# Antibody variants against a Rhodococcus transcriptional regulator family protein

The target, a bacterial transcriptional regulator family protein from Rhodococcus: MSLYRDSADRVVAPLLRELHLVTGHVVHLGILDGKDVLYLEKVGGAAAPHLRTRVGTRIPARSSTIGKALLTAAPRPGVSFGTCVTGFGCIGARVGSLGGAEVGLSVSGPMDRLKFDQRHAAPVRMAAAAIAHYFDLTGAAGPRT

The starting antibody Fv, numbered sequentially along each chain: VH: QVQLQESGPGLVKPSETLSLTCTVSGFSIDRDFWHWVRQAPGKGLEWLGVIFNPERIFYNTPFTSRLTISVDTSKNQFSLKLSSVTAADTAVYYCARDNGVGFDHWGQGTLVTVSS VL: EIVLTQSPDFQSVTPKEKVTITCRASQSVGINLHWYQQKPDQSPKLLIKHTAFLQSGIPSRFSGSGSGTDFTLTINSLEAEDAATYYCQQGLLATSTFGQGTKLEIK

Computed backbone of the complex, before any changes:
């Protein structure tokens, strides 16, 4: 995690900020650790102050959209949809591996503005692909196949 | 096979509005980011703007007052309008798809000449 | 606004030579730097995505490297068909810019 932290501020954080800019929604990056997702990054929390997620905290993978995306062995279009809290939808995508552990990305926003379709999923897929390439290029992905 | 094709008038008078449409086939316009790029004769590529849903459009700064990009999902098309054109707007105009890892598909380009 | 400056603007090259083109960004773009080839009267063609990843169908003589502000496109053992103008392009998800281009001609 400390190696991720040292390099991510230059590359990953700007991608997450742009994803927030593009979607208007709260952005999370999380890593699968056993049965839980550990939040690594949160961007745009001011857009949803009642969303109480915090960097460094955990949520059960089965009850999170990031976790659902990461636990699926063969995801269909590469995104997951889910309801995060009352009135909020989430779109999650698998990013790749960091030190052998799976990483996921999500956006969360009000369901009247966040629809579960390909148009709203596209920025999430694209940000996930960019971060995945960063992990592969820097060797941060670690051993996986 | 994804194909993009620009269409619109090849000649536009100064001070009028340049209007182009990109028709996308073989792929749904709902899935990716859609860009306009132009190239003046003998010059380099100039990015104009992007649309990825009706509410999220970004323009290159010099064009923010003159450029409008829109999408028509029922026709699988996106469009460009550039108002108050001058001879400096003479260029080949391209539409392109951005799949998150670069502009992987481009239209063939259409020359628009601004002349009296 | 991020400005991309390529070097050189123009180069006359001999087949089988190694050719290097550089792109410098006015501020860090991480690895979100792409390379395009444009032959006369043709649309640009994506060569390299995210600094170093070859687009499908591109010959392995093309490679890319760099990060942050300094990026390089390399053509190892140039072929006659590689005569073209080359552009770098940066973009994360919203705004984008292109370098001014580097024209390669066969000597």
């Amino acid at each position: 995690m400390s190696l991720y932290r040292d390099s991510a501020d230059r590359v990953v954080a700007p991608l997450l900020r742009e994803l927030h800019l593009v979607t208007g929604h709260v952005v999370h990056l999380g890593i699968l650790d056993g049965k839980d997702v550990l939040y690594l990054e949160k961007v745009g929390g001011a857009a949803a102050p009642h969303l109480r997620t915090r960097v460094g905290t955990r949520i059960p993978a089965r009850s999170s959209t990031i976790g659902k995306a990461l636990l699926t062995a063969a995801p269909r279009p590469g995104v997951s949809f889910g309801t995060c809290v009352t009135g909020f939808g989430c779109i999650g995508a698998r990013v790749g591996s960091l030190g052998g552990a799976e990483v996921g990305l999500s956006v969360s926003g009000p369901m009247d503005r966040l629809k579960f379709d390909q148009r709203h999923a596209a920025p999430v897929r694209m940000a996930a692909a960019a971060i995945a390439h960063y992990f592969d290029l820097t060797g941060a992905a670690g051993p996986r196949t | 096979q994804v194909q993009l094709q620009e269409s619109g008038p090849g000649l536009v008078k100064p001070s009028e509005t340049l209007s182009l449409t990109c028709t996308v086939s073989g792929f749904s316009i709902d899935r990716d980011f859609w860009h306009w790029v132009r190239q003046a004769p003998g010059k380099g590529l100039e990015w104009l703007g992007v649309i990825f849903n009706p509410e999220r459009i970004f323009y290159n700064t010099p064009f923010t007052s003159r450029l409008t990009i829109s999408v028509d999902t029922s026709k699988n098309q996106f469009s460009l309008k550039l108002s108050s054109v001058t001879a400096a707007d003479t260029a080949v105009y391209y539409c392109a798809r951005d799949n998150g890892v670069g502009f992987d598909h481009w239209g063939q380009g259409t020359l628009v000449t601004v002349s009296s | 606004e991020i400005v991309l400056t390529q070097s050189p603007d123009f180069q006359s090259v001999t087949p089988k030579e190694k050719v290097t083109i550089t792109c410098r960004a006015s501020q860090s773009v991480g690895i979100n730097l792409h390379w395009y080839q444009q032959k006369p009267d043709q649309s640009p063609k994506l060569l390299i995505k995210h600094t170093a990843f070859l687009q499908s169908g591109i010959p392995s003589r093309f490679s890319g490297s760099g990060s942050g502000t300094d990026f390089t496109l390399t053509i190892n053992s140039l072929e006659a068909e590689d005569a073209a103008t080359y552009y770098c392009q940066q973009g994360l998800l919203a705004t984008s810019t292109f370098g001014q281009g580097t024209k390669l001609e066969i000597k």

All structures and binding outcomes here are computed estimates, and none has been measured.

## Light Leu93 to glycine

Glycine in place of light Leu93 gives a large predicted loss and is set aside. The leucine lies against target Glu18, Leu19, Val22 and Met126, and its backbone hydrogen-bonds to Glu18. The mutant cannot be placed reliably on the target, suggesting that it has lost a hydrophobic anchor.

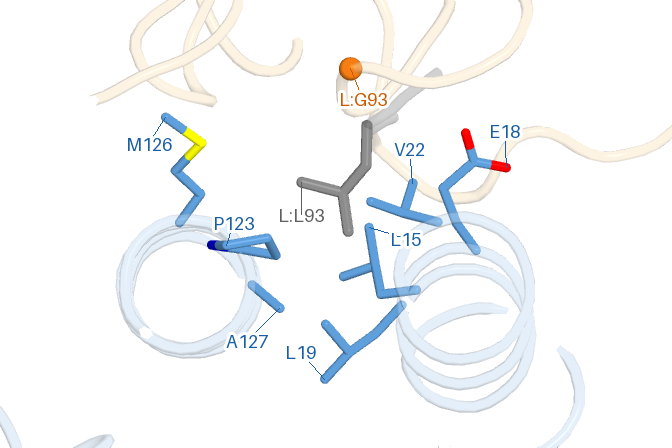
Glycine (orange) in place of light Leu93 (gray), with target residues in blue, including Glu18, Leu19, Val22 and Met126. Here and below, any dashes link polar atoms that lie close in one sampled model; a bond that most other predictions lack is treated as absent in the text.

## Heavy Gly100 to serine, light Thr51 to isoleucine

Serine in place of heavy Gly100, with isoleucine in place of light Thr51, is favored by the calculation, and both enter the working design. The serine grazes target Ala129 where glycine grazed Met126. Isoleucine keeps threonine's contact with target Leu137 and may suit that nonpolar neighbor better, but these small changes do not clearly explain the gain.

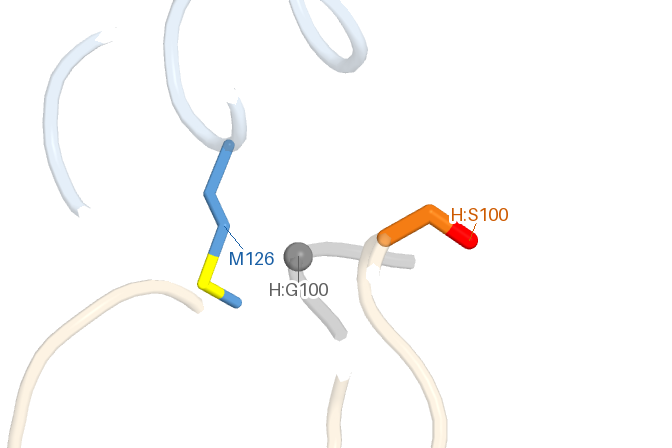
Serine in place of heavy Gly100, with target Met126.

## Light Ile31 to leucine, light Asn32 to tyrosine

Leucine in place of light Ile31 and tyrosine in place of light Asn32 are strongly disfavored together, and neither is kept. The isoleucine rests on target Tyr134 and Leu137, while the asparagine only brushes Leu15 and Ala130. Crowding is conceivable, but the mutant has no dependable modelled pose to show it.

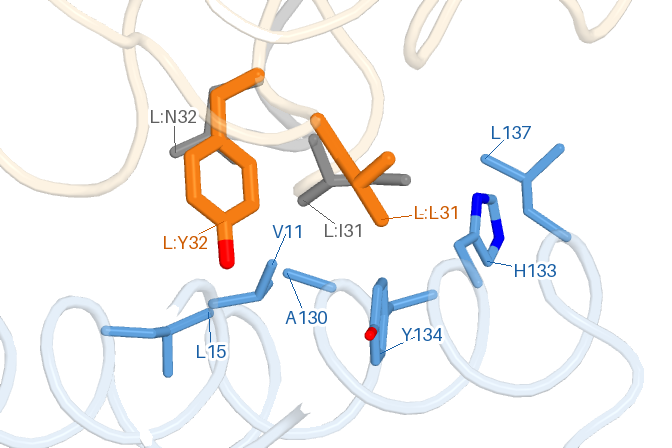
Leucine and tyrosine at light positions 31 and 32, with target Leu15, Ala130, Tyr134 and Leu137.

## Heavy Phe52 to tryptophan, light Ile51 to phenylalanine

Tryptophan in place of heavy Phe52, with phenylalanine in place of light Ile51, brings a predicted loss, so the working design stands. Tryptophan retains target Val22 and Pro123, adds Thr23 and His120, and hydrogen-bonds to the Arg119 backbone. Light position 51 still meets target Leu137. These broader contacts leave the loss unexplained.

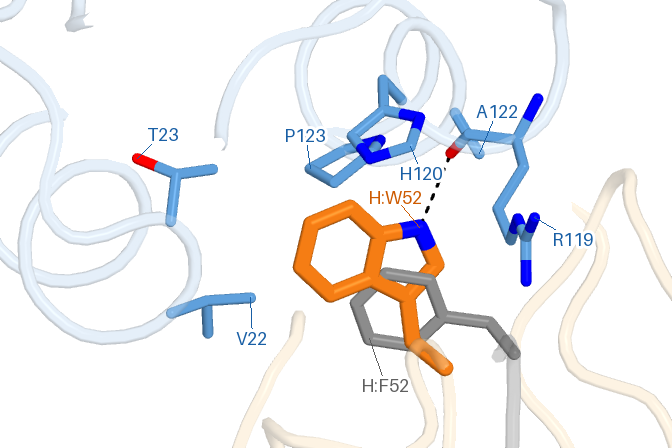
Tryptophan in place of heavy Phe52, with target Val22, Thr23, Arg119, His120 and Pro123.

## Light Leu92 to phenylalanine

Phenylalanine in place of light Leu92 yields a predicted gain and joins the working design. Just before this swap, the leucine engages only target Ala130, whereas the ring spans Leu15, Glu18, Met126, Ala127 and Ala130. Made alone, the swap earns the credit, probably because a broad nonpolar face fills the space between these helical segments.

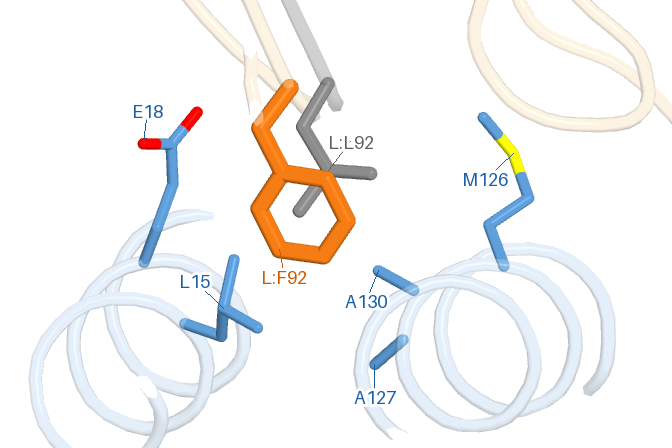
Phenylalanine in place of light Leu92, with target Leu15, Glu18, Met126, Ala127 and Ala130.

## Light Phe92 to histidine, light Ala94 to valine

Histidine in place of light Phe92, with valine in place of light Ala94, produces a large predicted loss, and both are dropped. Histidine hydrogen-bonds to target Glu18 and the Met126 backbone but gives up packing against Met126 and Ala130. Valine preserves alanine's contacts with target Glu18 and adds Leu21. Polar bonds may be poor compensation for nonpolar packing here, though either swap could be responsible.

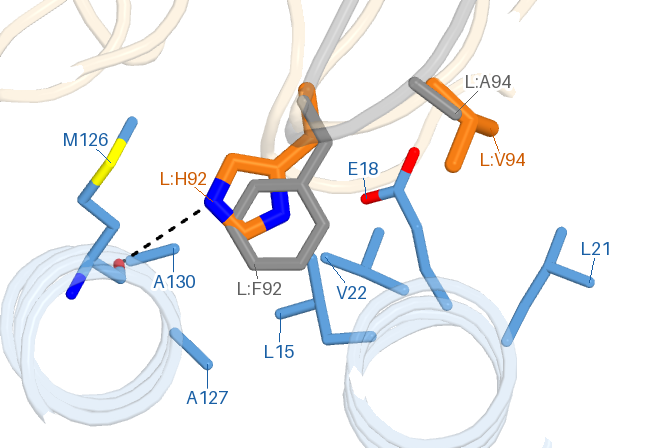
Histidine and valine at light positions 92 and 94, with target Glu18, Leu21, Met126 and Ala130.

## Light Phe53 to lysine

Lysine in place of light Phe53 is disfavored by the calculation and is not retained. The ring covers target His133, Asp136 and Leu137. Lysine keeps only His133 and forms no modelled salt bridge with Asp136, so it appears to surrender packing without benefiting from its charge.

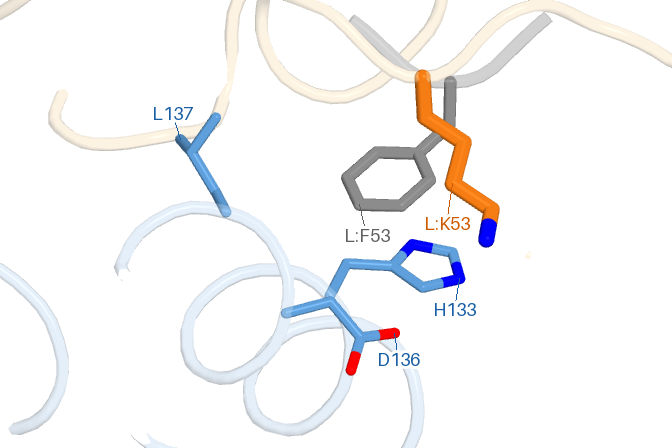
Lysine in place of light Phe53, with target His133, Asp136 and Leu137.

## Light Asn32 to isoleucine

With isoleucine in place of light Asn32, the result is a predicted loss, and asparagine stays. A glancing contact with target Leu15 becomes firmer, but light Ile31 loses that same leucine and light Phe92 loses target Ala130. The branched side chain may gain its contact at its neighbors' expense.

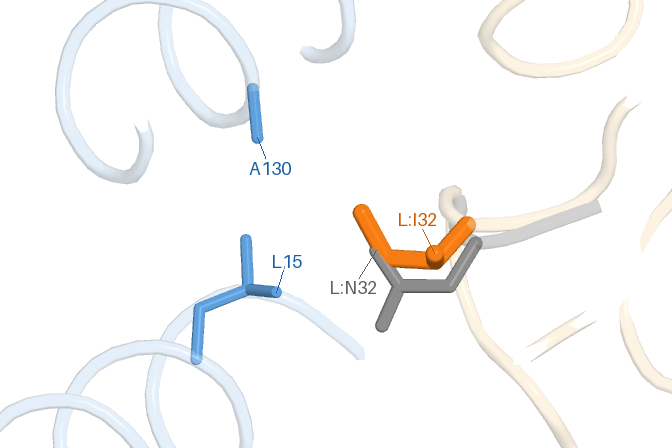
Isoleucine in place of light Asn32, with target Leu15 and Ala130.

## Heavy Arg56 to glutamate, light Leu93 to isoleucine

Glutamate in place of heavy Arg56, with isoleucine in place of light Leu93, is strongly disfavored and set aside. Arginine lies against target Val22 and hydrogen-bonds to its backbone, whereas glutamate, lacking the donor groups, scarcely reaches it. Isoleucine keeps target Leu19, Val22 and Met126 but loses both the packing and the backbone hydrogen bond with Glu18. Either loss could matter.

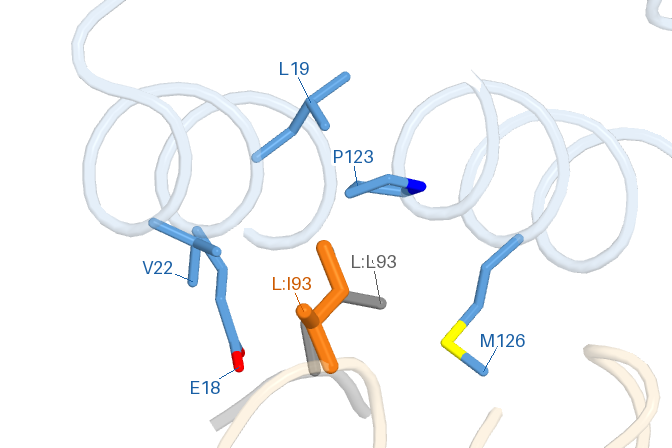
Isoleucine in place of light Leu93, with target Glu18, Leu19, Val22 and Met126.

## Heavy Val101 to isoleucine, light Phe92 to valine

Isoleucine in place of heavy Val101 and valine in place of light Phe92 give a large predicted loss, leaving the working design unchanged. Heavy position 101 shifts from target Met126 to His133. At light position 92, valine retains only target Leu15 from the ring's broad footprint. The vacated space is a plausible cause, although the swaps are not tested separately.

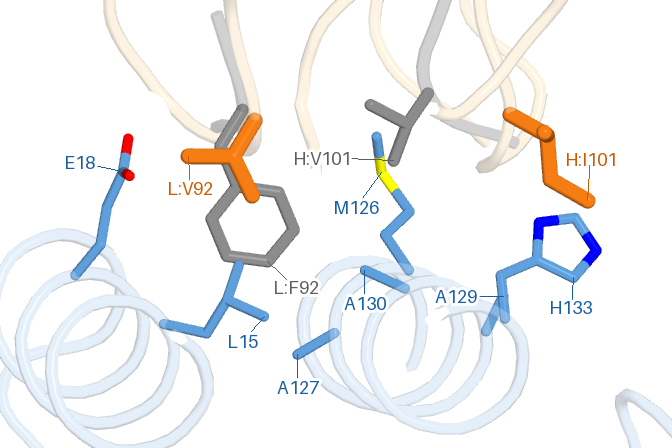
Valine at light position 92 and isoleucine at heavy position 101, with target Leu15, Met126 and His133.

## Heavy Phe58 to leucine, light Leu93 to arginine

The mutant with leucine in place of heavy Phe58 and arginine in place of light Leu93 is heavily disfavored and discarded. The phenylalanine meets target Leu21 and Val22, and light Leu93 sits among target Glu18, Leu19, Val22 and Met126. No trustworthy arrangement emerges for the mutant. Arginine may be too long and charged for this largely hydrophobic patch.

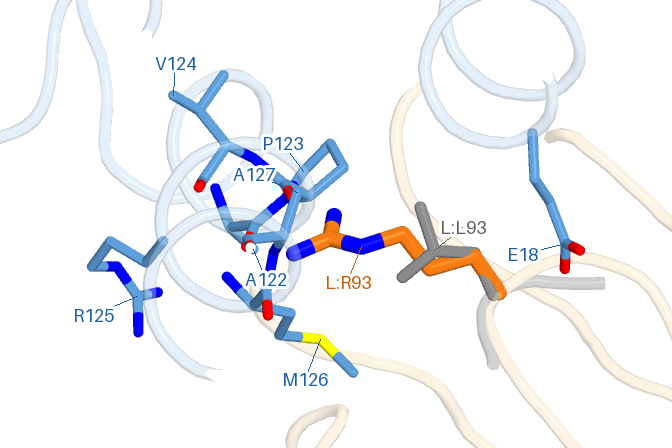
Arginine in place of light Leu93, overlaid on the working design's pose, with target Glu18, Pro123 and Met126.

## Light Ile31 to leucine

Leucine in place of light Ile31, now alone, brings a predicted loss, so isoleucine remains. Isoleucine contacts target Leu15 and Tyr134; leucine keeps both and adds His133 and Leu137. The contacts do not account for the outcome, which may reflect a preference for isoleucine's shape.

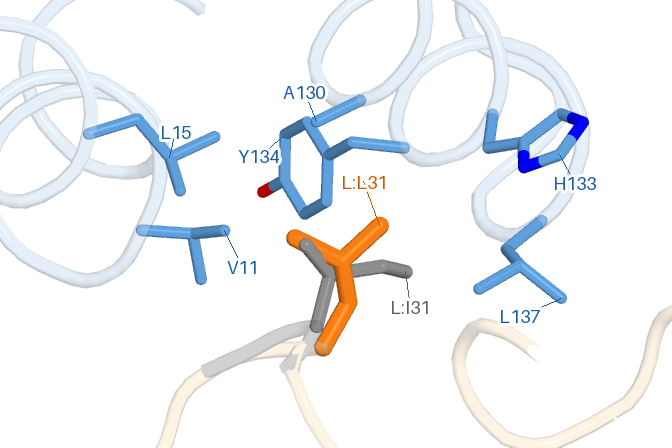
Leucine in place of light Ile31, with target Leu15, His133, Tyr134 and Leu137.

## Heavy Arg56 to threonine, light Phe92 to lysine

Threonine in place of heavy Arg56, with lysine in place of light Phe92, leads to a large predicted loss, and neither is adopted. The antibody sits differently on the target. Threonine meets target Arg119, arginine's hold on Val22 is gone, and lysine merely skims Glu18. Losing the hydrogen bond, the ring's packing or both may unseat the earlier arrangement.

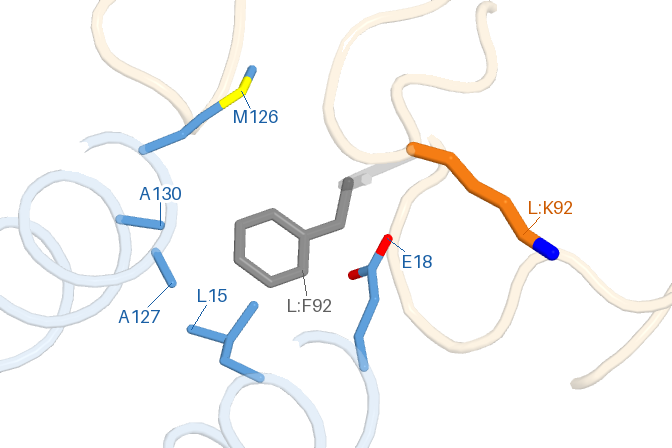
Lysine in place of light Phe92, with target Leu15, Glu18, Met126 and Ala130.

## Heavy Ser100 to glutamate, heavy Val101 to glycine

Glutamate in place of heavy Ser100 and glycine in place of heavy Val101 are favored by the calculation, and both pass into the working design. Serine has no consistent partner, whereas glutamate forms a salt bridge with target Arg76 and rests against Ala129. Glycine gives up most of valine's contact with target Met126, and the backbone of heavy Arg31 gains a hydrogen bond to target Arg125. Charge pairing plausibly helps, perhaps with glycine letting the loop adjust, but the gain belongs to the pair.

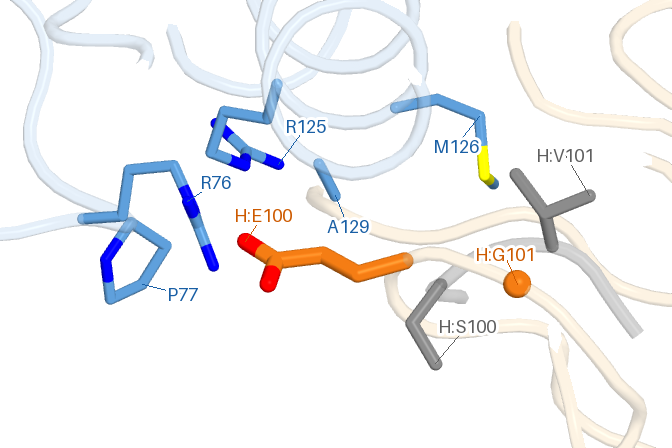
Glutamate and glycine at heavy positions 100 and 101, with target Arg76, Arg125, Met126 and Ala129.

## Heavy Arg31 to tyrosine, light Ile31 to threonine

Tyrosine in place of heavy Arg31, with threonine in place of light Ile31, is strongly disfavored and not carried forward. Tyrosine preserves the contacts with target Gln118 and Arg125 while removing a like charge near the latter. Threonine keeps target Tyr134 but trades Ala130 for Leu137, and light His50 loses its hydrogen bond to target His133. These light-chain changes may outweigh any electrostatic relief, including a salt bridge gained between heavy Asp30 and target Arg119.

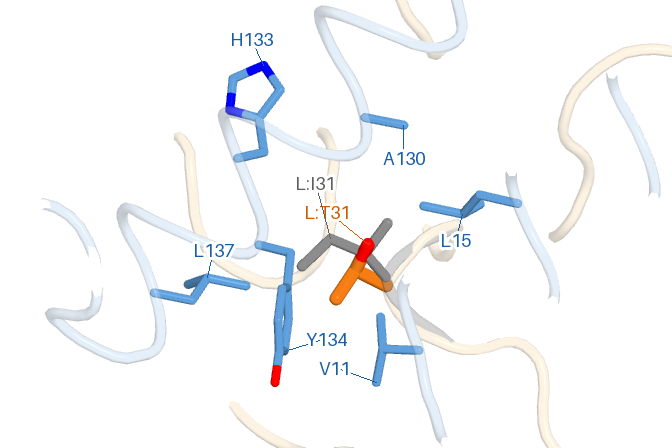
Threonine in place of light Ile31, with target Ala130, His133, Tyr134 and Leu137.

## Heavy Asp30 to leucine, light Ile31 to leucine

Leucine in place of both heavy Asp30 and light Ile31 gives a large predicted loss, and the working design stands. Heavy position 30 still touches target Arg119 but loses their backbone hydrogen bond. Light position 31 exchanges target Ala130 for Leu15 and His133. Elsewhere, heavy Glu100 loses its salt bridge and light Ile51 leaves target Leu137. The light-chain swap was milder alone, in an earlier background, so the heavy-chain swap may add to the cost.

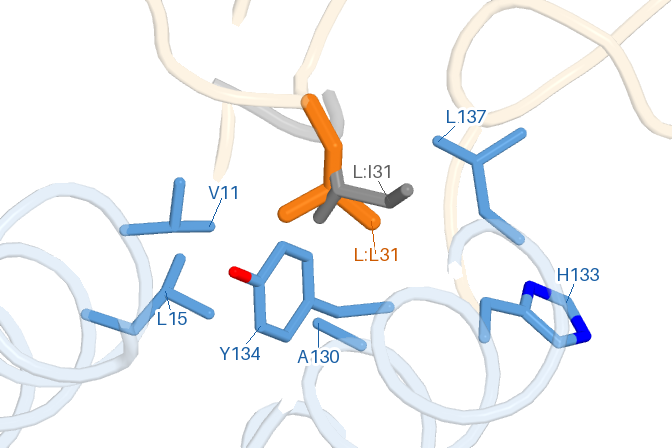
Leucine in place of light Ile31, with target Leu15, Ala130, His133 and Tyr134.

## The resulting design and the target's preferences

The best design overall: VH: QVQLQESGPGLVKPSETLSLTCTVSGFSIDRDFWHWVRQAPGKGLEWLGVIFNPERIFYNTPFTSRLTISVDTSKNQFSLKLSSVTAADTAVYYCARDNEGGFDHWGQGTLVTVSS VL: EIVLTQSPDFQSVTPKEKVTITCRASQSVGINLHWYQQKPDQSPKLLIKHIAFLQSGIPSRFSGSGSGTDFTLTINSLEAEDAATYYCQQGFLATSTFGQGTKLEIK

It carries heavy Glu100 and Gly101 with light Ile51 and Phe92. Together they give a large predicted gain over the start, with a confidently modelled interface.

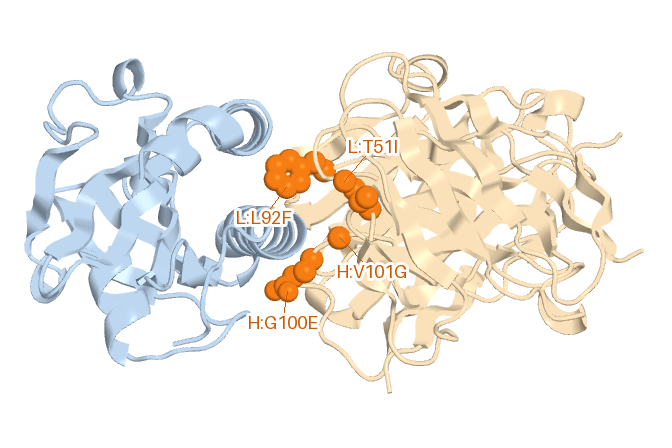
The whole final complex, with the target pale blue, the antibody pale orange and side chains that differ from the start as orange spheres.

The predictions favor a hydrophobic center, with phenylalanine at light position 92 against target Leu15, Met126 and Ala127, and leucine at light position 93 against target Leu19, Val22 and Met126. The backbones of light Leu93 and Ala94 hydrogen-bond to target Glu18. Along the target helix from Ala130 to Leu137, the favored design places nonpolar light Ile31, Ile51 and Phe53, plus a hydrogen bond from light His50.

On the heavy chain, it keeps Phe33, Phe52 and Phe58 over the patch around target Val22 and Pro123, with Arg56 bonded to the target's backbone. Heavy Glu100, alongside Gly101, supplies an acid for target Arg76.

The predictions argue against shrinking light positions 92 and 93 or making them polar, though much of that evidence comes from paired swaps. They also disfavor leucine at light position 31, isoleucine at 32 and lysine at 53. Extra contacts alone are a poor guide, since several mutants touch more of the target and still show a predicted loss.